Engineer: A methionine on one of the target's helices stands out at this site, with several binder side chains gathered around it. The target is a bacterial cupin domain-containing protein, and the binder is a 63-residue minibinder.

Target sequence: MATKESIYFNGMEVRFKLDEHDTNKQMTMFECIIDAGAKMPVPHYHESFDEAIYGIEGVVTYTIDGKETEVGPGDSAFVGRGIVHGFENRTNERIKFLAVITPGIFGPAYFTEIAAVFNAGGAPDMGKIKDILMRHGLVPVMSK

Starting binder: MTKKEKKIAKLEKSIRDTERRIRLWKEFAKTNPEDKEDIEAFVANSEERIELQKKVIKRIKAQ

Folding the sequences together gives this model.
């Protein structure tokens, strides 16, 4: 496959290995590298796709439906659609995991759009954040 | 700088940037009450991130 550029934001680096065009929308696949102390911006669930996680390096902590699960090298986890989840790196080192998305309706465009908002400086526009999340099938879990 | 010092500096910068974002979001909420709950959720998550990063810094310094 052709080289795909990394997308950086919020202490995360995302690099797609297979995008929706590579697989005729059957799946997408990306590596996620998380800096020490970084975490997902908000807990959320996926409306129409599932996520499989495979640990490559270091240990990431996922919270899936309120239950914490550590994913180290060779471990796997599954997040079905509709299930609230988040992740964070509680370690002192960068960690890496692989994510596989089925069906292939969630690709680089989400990360490019959200990174532009978070990397712009200042306080990201809440309306823009919510619009991006919803258009890409991510439903944030707001306070209470 | 040493590797240890570089890690700490990166975390400290992240904390400062996050603190600035929280302040700006709280100011925005004052004039946008319809977004207040959504902003509070993002602020709460950001505060948790800061606490996590502080714990990581303490652990690195203790090594």
């Amino acid at each position: 496959m052709a080289t795909k550029e990394s997308i950086y934001f919020n202490g995360m680096e995302v690099r797609f290995k297979l995008d929706e065009h590579d697989t005729n929308k059957q799946m997408t696949m990306f590596e996620c590298i998380i800096d020490a102390g970084a975490k997902m911006p908000v807990p959320h669930y996926h409306e129409s796709f599932d996520e499989a996680i495979y640990g490559i390096e270091g240990v990431v902590t996922y919270t899936i439906d309120g239950k914490e699960t550590e994913v180290g090298p060779g471990d796997s986890a599954f997040v079905g659609r509709g299930i609230v989840h988040g992740f964070e790196n509680r370690t002192n080192e960068r960690i890496k995991f692989l994510a596989v998305i089925t069906p292939g309706i969630f690709g680089p465009a989400y990360f490019t759009e959200i990174a532009a908002v978070f990397n712009a400086g200042g306080a990201p526009d809440m309306g823009k954040i919510k619009d991006i999340l919803m258009r890409h099938g991510l439903v944030p879990v707001m306070s209470k | 700088m040493t590797k240890k010092e570089k890690k700490i500096a990166k975390l400290e910068k992240s904390i400062r940037d996050t603190e600035r974002r929280i302040r700006l979001w709280k100011e925005f909420a004052k004039t946008n009450p319809e977004d207040k709950e959504d902003i509070e959720a993002f602020v709460a998550n950001s505060e948790e991130r800061i606490e996590l990063q502080k714990k990581v810094i303490k652990r690195i310094k203790a090594q």

Analyst: That is the target's M126, touched by the binder's W25, D38, I39 and F42. The binder's two helices also reach along the target to the strand carrying K39 and the loop carrying N92. All structures and binding effects here come from computation, not measurement. Each trial makes one mutation in the parent sequence, meaning the best design so far.

Engineer: In the binder's first helix, K10 forms a salt bridge with the target's D35. Could K10→R give a tighter hold?

Analyst: No, the predicted hold is looser, so the lysine stays. Arginine only grazes the target's D35 and R94. The charge is the same, but its broader tip apparently fails to reproduce the salt bridge.

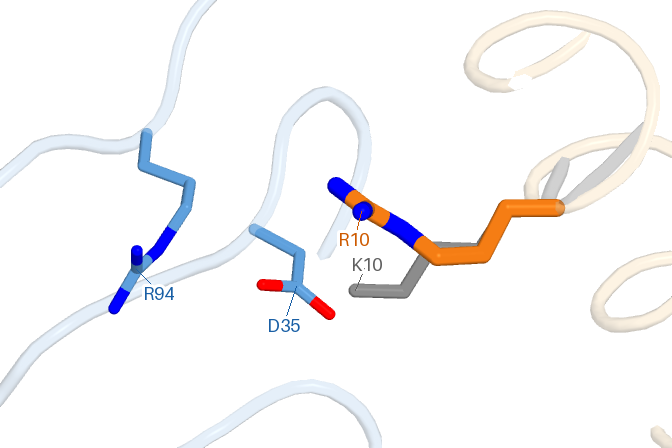
K10→R beside target D35 and R94, with the old side chain gray, the new one orange and target residues blue. In every panel, a dashed line is a polar contact in that particular model; the text counts only contacts that most of the models share.

Engineer: E48, in the second helix, pairs with the target's K39. What is the impact of E48→S?

Analyst: Predicted binding strength drops sharply, and we keep E48. The variant has no reliable bound arrangement. Serine is short and uncharged, so losing the salt bridge is the likely cause.

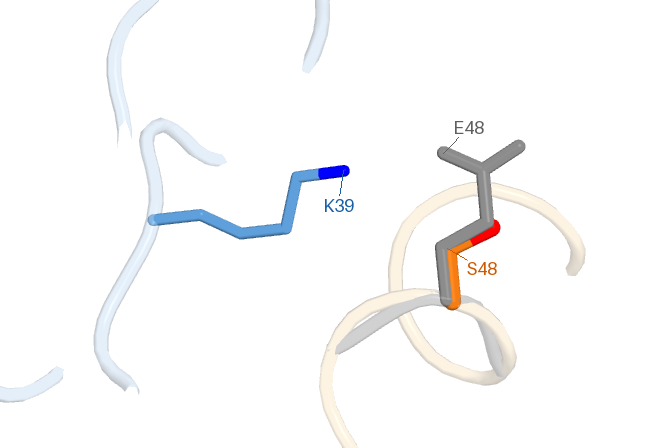
E48→S near target K39, with the variant laid onto the parent's pose.

Engineer: F28, in the first helix, has no consistent target contact. Is F28→Q worth synthesizing for tighter binding?

Analyst: Yes, on the prediction it likely is, and it joins the parent sequence. Glutamine hydrogen-bonds to the target's backbone at P124 and M126. Exposed backbone offers polar partners that an amide can probably use better than a phenyl ring.

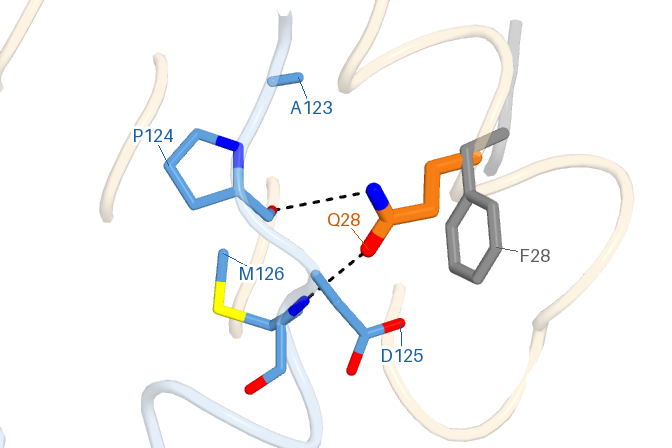
F28→Q with target A123, P124, D125 and M126.

Engineer: K58, in the second helix, also lacks a lasting contact. Does K58→E weaken the interaction?

Analyst: No, the modelled interaction is essentially unaffected, and the parent sequence stands. Glutamate stays off the target too, which probably explains why reversing the charge matters so little.

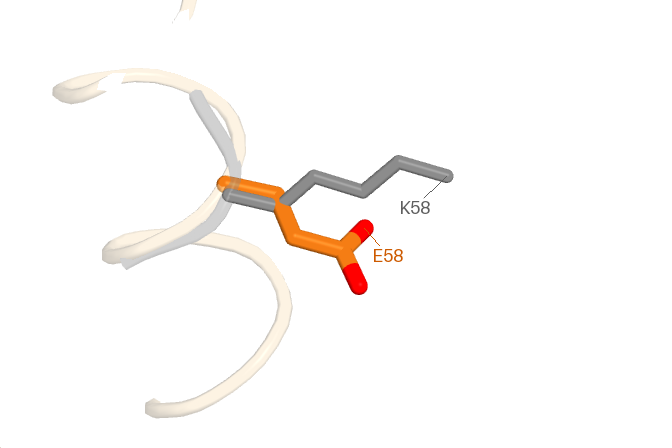
K58→E, with no target residue near enough to draw.

Engineer: Q53, in the second helix, rests against G37 on a target strand. Would binding suffer with Q53→R?

Analyst: Yes, it is predicted to suffer, so Q53 remains. Arginine keeps that contact and adds a hydrogen bond to G37's backbone, but the binder's R49 loses its backbone hydrogen bond and packing with the target's N10. A second arginine one turn away may disturb it.

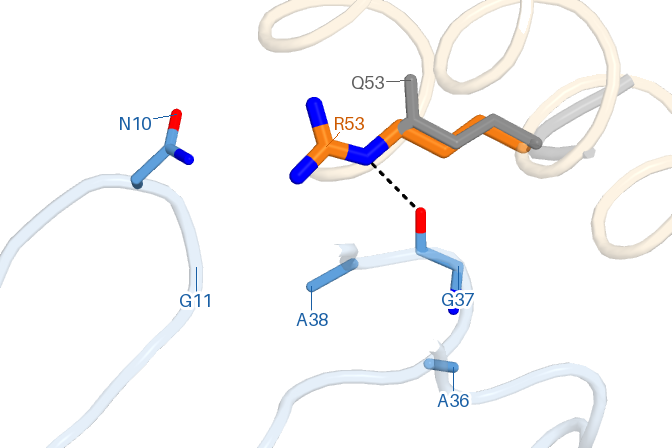
Q53→R with target N10, G11, A36, G37 and A38.

Engineer: The binder's own D35, in the loop between its helices, touches the target's M126 and forms a salt bridge with K130. Does binding rise after D35→Y?

Analyst: Yes, computed binding rises, and Y35 is carried forward. Tyrosine lies against the target's M126 and G127. Covering that surface with a ring seems to be worth more than the lost salt bridge, perhaps because the binder's D38 can also pair with K130.

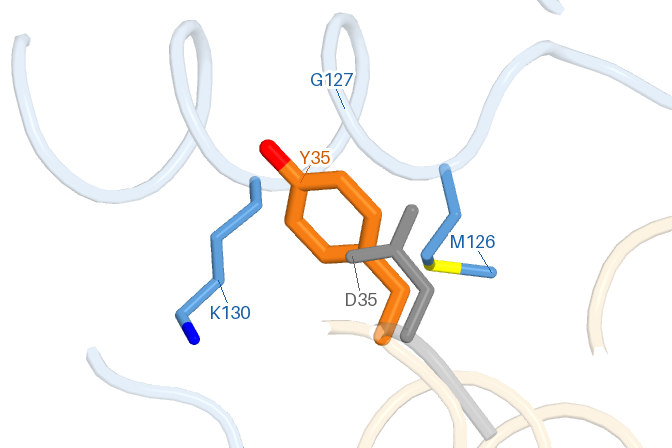
D35→Y with target M126, G127 and K130.

Engineer: I39, in the second helix, presses on the target's M126. Could I39→L tighten the hold?

Analyst: No, the predicted hold is far looser, with no dependable placement on the target. We keep I39. Leucine is the same size but branches farther from the backbone, so the fit here may depend on exact shape.

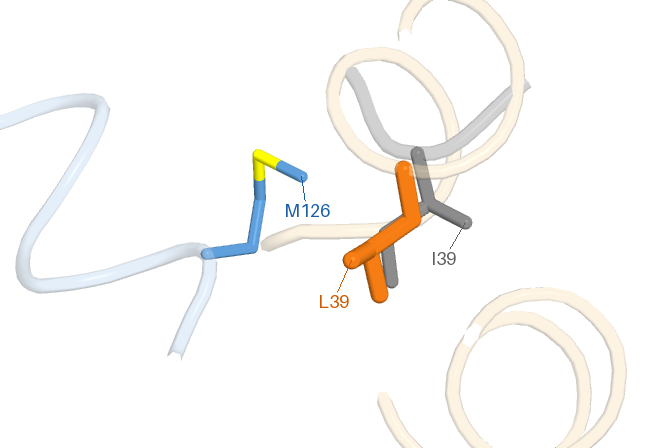
I39→L near target M126, with the variant superimposed on the parent's pose.

Engineer: E37, early in the second helix, makes no regular contact. What does E37→D do to binding strength?

Analyst: It is unaffected in the prediction, and E37 stays. Aspartate only brushes the target's M142, so this position seems peripheral.

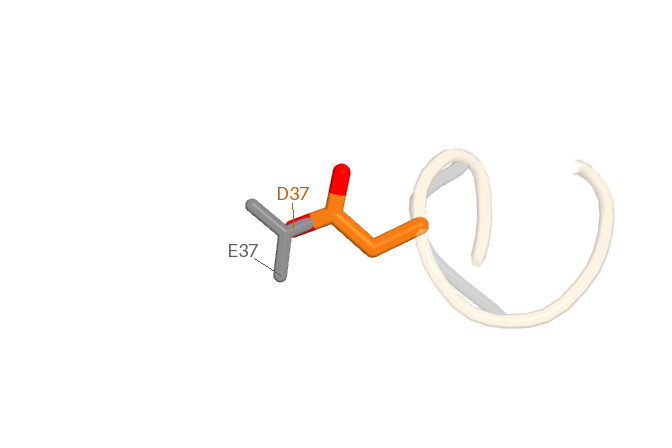
E37→D, with no target residue within drawing range.

Engineer: In the first helix, R21 hydrogen-bonds to the target's N10 and lies against F118, A123 and P124. Is R21→Q worth making?

Analyst: Probably not, as predicted binding looks unchanged, so we retain R21. Glutamine keeps A123 and P124 but gives up N10 and F118, and the binder's R49 also loses its hydrogen bonds to N10. Those lost contacts may contribute little.

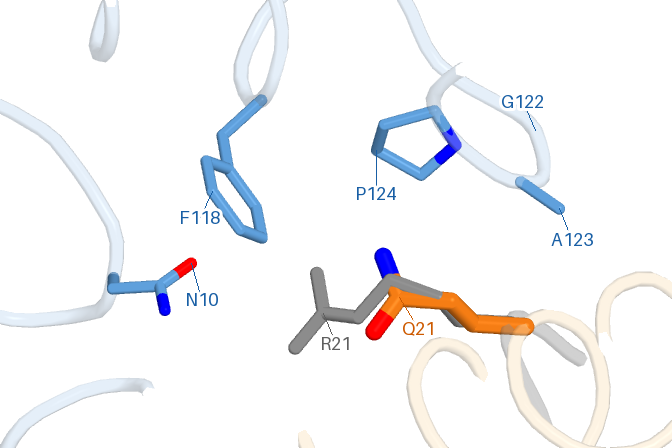
R21→Q with target N10, F118, G122, A123 and P124.

Engineer: L24, also in the first helix, sits against the target's loop at G122 and A123. Does L24→F weaken the interaction?

Analyst: Yes, it greatly weakens the modelled interaction, and L24 remains. No trustworthy binding position emerges. Glycine and alanine let the binder come close to the backbone, possibly too close for a rigid ring.

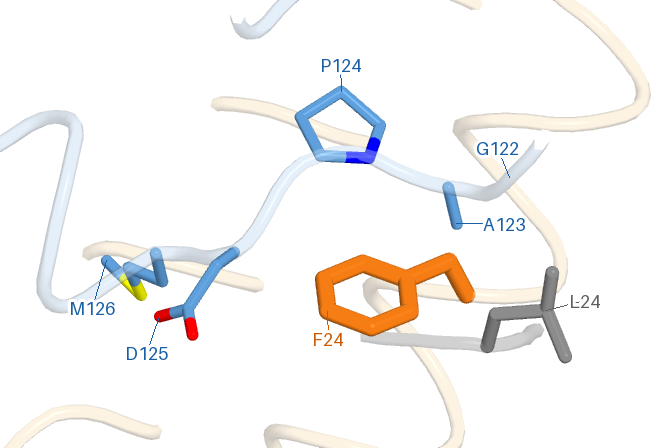
L24→F beside the target's stretch from G122 to M126.

Engineer: If the same leucine, against G122 and A123, underwent L24→Y, would binding suffer?

Analyst: Yes, badly, according to the prediction, and again the placement is uncertain. Adding a hydroxyl does not rescue the ring. Both results suggest that aromatic bulk fits poorly here, and the leucine stays.

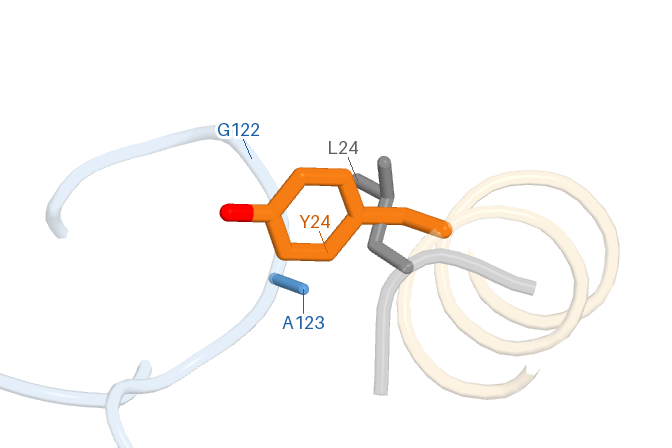
L24→Y with target G122 and A123.

Engineer: E40, in the second helix, just skims the target's M142. Does binding rise after E40→D?

Analyst: No, computed binding stays flat, and the parent sequence is unchanged. The shorter acid has no persistent contact, but there was probably little to lose.

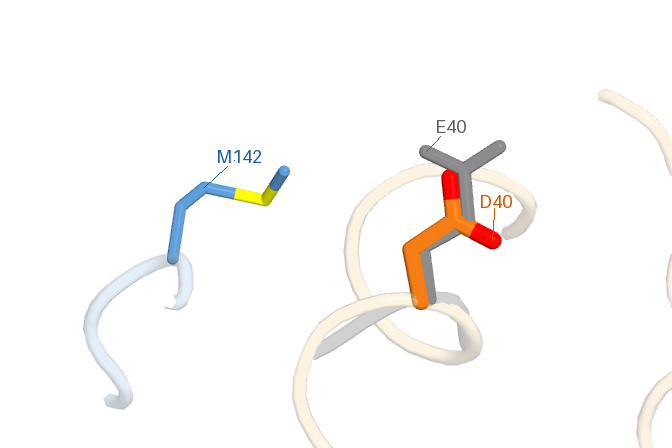
E40→D near target M142.

Engineer: Back to Q53, which rests on the target's G37. Could Q53→L give a tighter hold?

Analyst: No, the predicted hold stays similar, so we keep glutamine. Leucine also sits on G37, while small contacts come and go elsewhere. The amide seems dispensable if a side chain of similar size covers the spot.

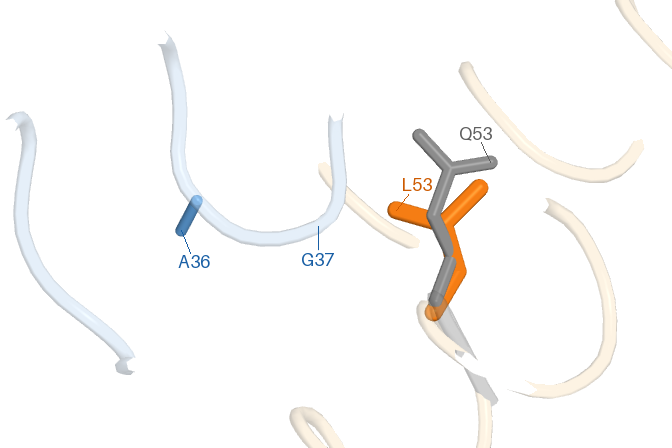
Q53→L with target A36 and G37.

Engineer: And what is the impact of Q53→S on that same contact with G37?

Analyst: Predicted binding strength falls steeply, with no convincing bound arrangement, and Q53 stays. Serine may be too short to cover G37. Together, the three substitutions suggest a preference for a medium-sized, uncharged side chain.

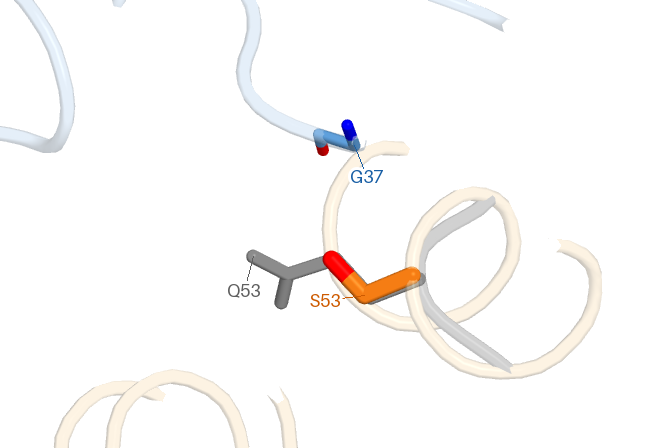
Q53→S near target G37, with the variant laid onto the parent's pose.

Engineer: Q28 now hydrogen-bonds to the backbone of the target's M126. Is the reversal, Q28→F, worth synthesizing?

Analyst: No, it is expected to bind far worse, so we keep Q28. Phenylalanine touches the target's A123 but cannot make the hydrogen bond, and the binder's W25 loses contact with A123. Both directions of this swap point to the value of the amide.

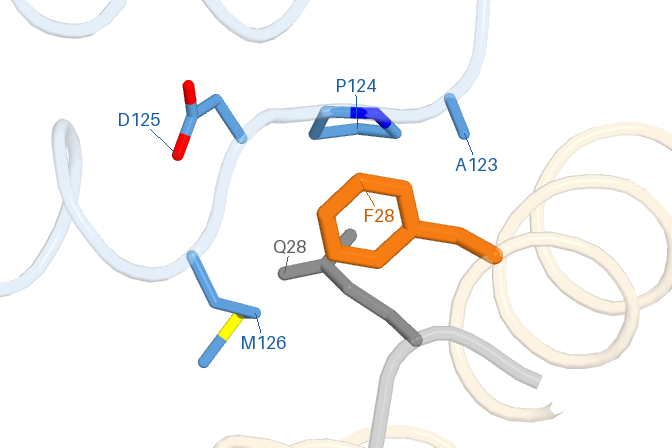
Q28→F with target A123, P124, D125 and M126.

Engineer: F42, in the second helix, nestles against the target's P41, V42, M126 and I129. Does F42→M weaken the interaction?

Analyst: Yes, the predicted interaction is much weaker, and F42 stays. Methionine keeps P41 and M126 but loses V42 and I129. A slim, flexible chain probably cannot fill this hydrophobic patch as the ring does.

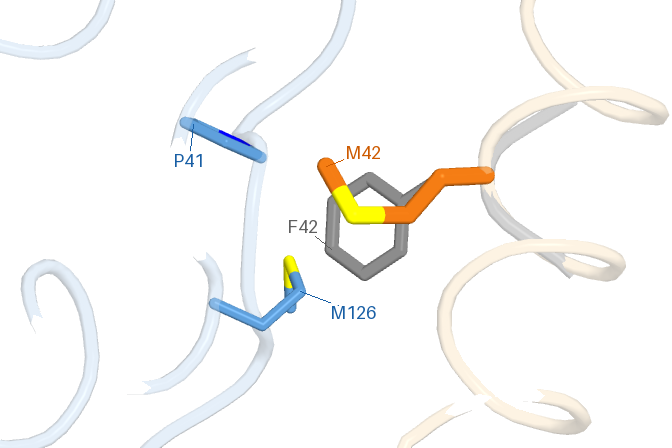
F42→M with target P41 and M126, the old binder laid onto the new pose.

Engineer: Take E40 again, with its glancing contact to the target's M142. Would binding suffer with E40→K?

Analyst: No, it is predicted to hold steady, and we leave E40 in place. Lysine merely grazes the target's S143. Either charge seems acceptable at this edge of the interface.

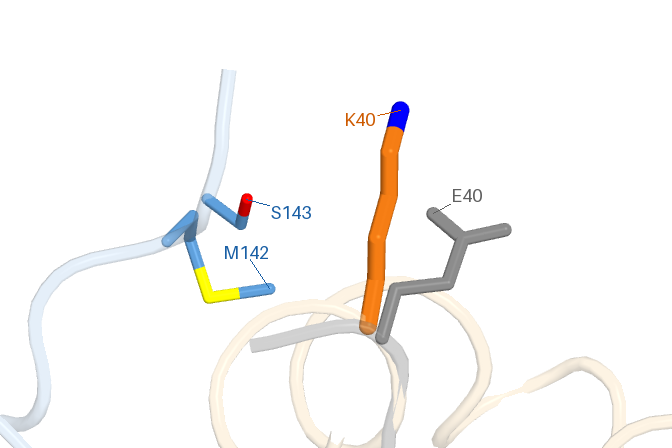
E40→K with target M142 and S143.

Engineer: V56, late in the second helix, lightly touches the target's A36, G37 and R90 through N92. Does binding rise after V56→L?

Analyst: No, it stays flat in the model, so V56 remains. Leucine settles against the target's A36 and T91, but the binder's R59 loses its hydrogen bond and packing with N92. The gain and loss may cancel.

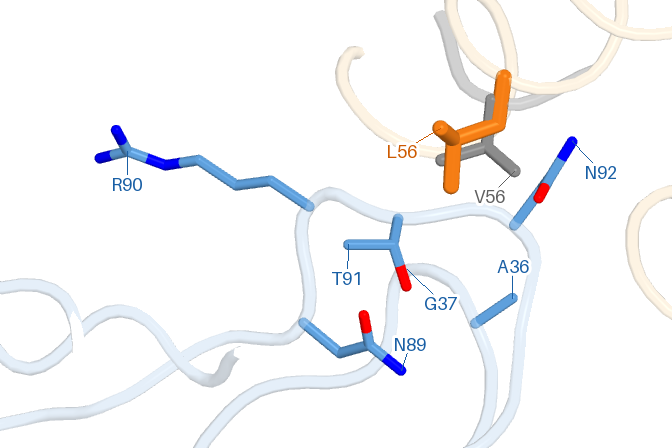
V56→L with target A36, G37, N89, R90, T91 and N92.

Engineer: R49, in the second helix, hydrogen-bonds to the target's N10, including its backbone, and lies against N10, A38 and K39. Could R49→Q give a tighter hold?

Analyst: Yes, the predicted hold is tighter, and Q49 enters the parent sequence. Glutamine leaves N10, stays against A38 and K39, and hydrogen-bonds to K39's backbone. The binder's E48 gains packing with K39 while N45 loses its contacts there, and Q28 gains a hydrogen bond to the target's D125. A neutral amide probably suits the strand backbone and avoids placing a positive charge beside the target's lysine.

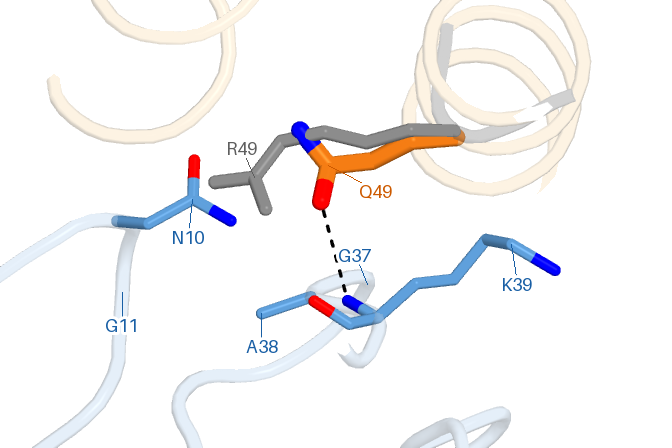
R49→Q with target N10, G11, G37, A38 and K39.

Engineer: Which design comes out best overall?

Analyst: The one carrying F28→Q/D35→Y/R49→Q. It is predicted to bind far better than the starting design, and its modelled interface is confident.

Final binder: MTKKEKKIAKLEKSIRDTERRIRLWKEQAKTNPEYKEDIEAFVANSEEQIELQKKVIKRIKAQ

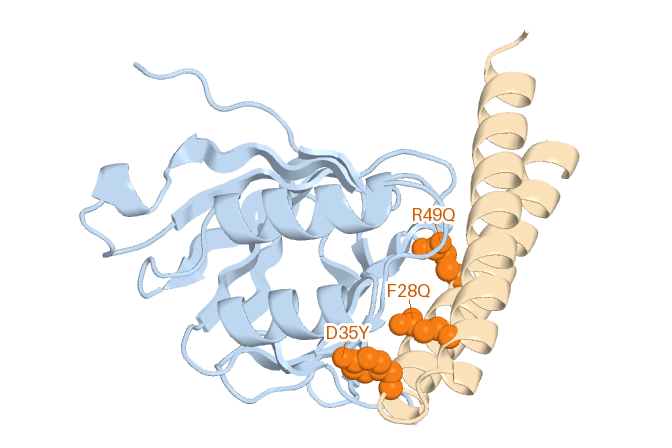
The whole final complex, with the target pale blue, the binder pale orange and the side chains that differ from the start as orange spheres.

Engineer: So what does this target want from a binder?

Analyst: The predictions favor closely fitted hydrophobic side chains around the target's M126: on the binder, a ring at 42, isoleucine at 39 and tyrosine at 35, with leucine at 24 against the neighboring loop. They favor glutamine at binder positions 28 and 49, where it can hydrogen-bond to the target's backbone at M126 and K39. They also favor keeping the salt bridges from binder E48 to target K39 and from binder K10 to target D35, and a medium-sized neutral residue at 53 over the target's G37. The binder's W25, D38, N45 and L52 also sit in the modelled interface, though no trial tests them.

The changes to avoid, by these predictions, are aromatic rings at 24, phenylalanine at 28, leucine at 39, methionine at 42, serine at 48 or 53, and arginine at 10, 49 or 53. Positions 21, 37, 40, 56 and 58 tolerate the substitutions tried, with no predicted gain.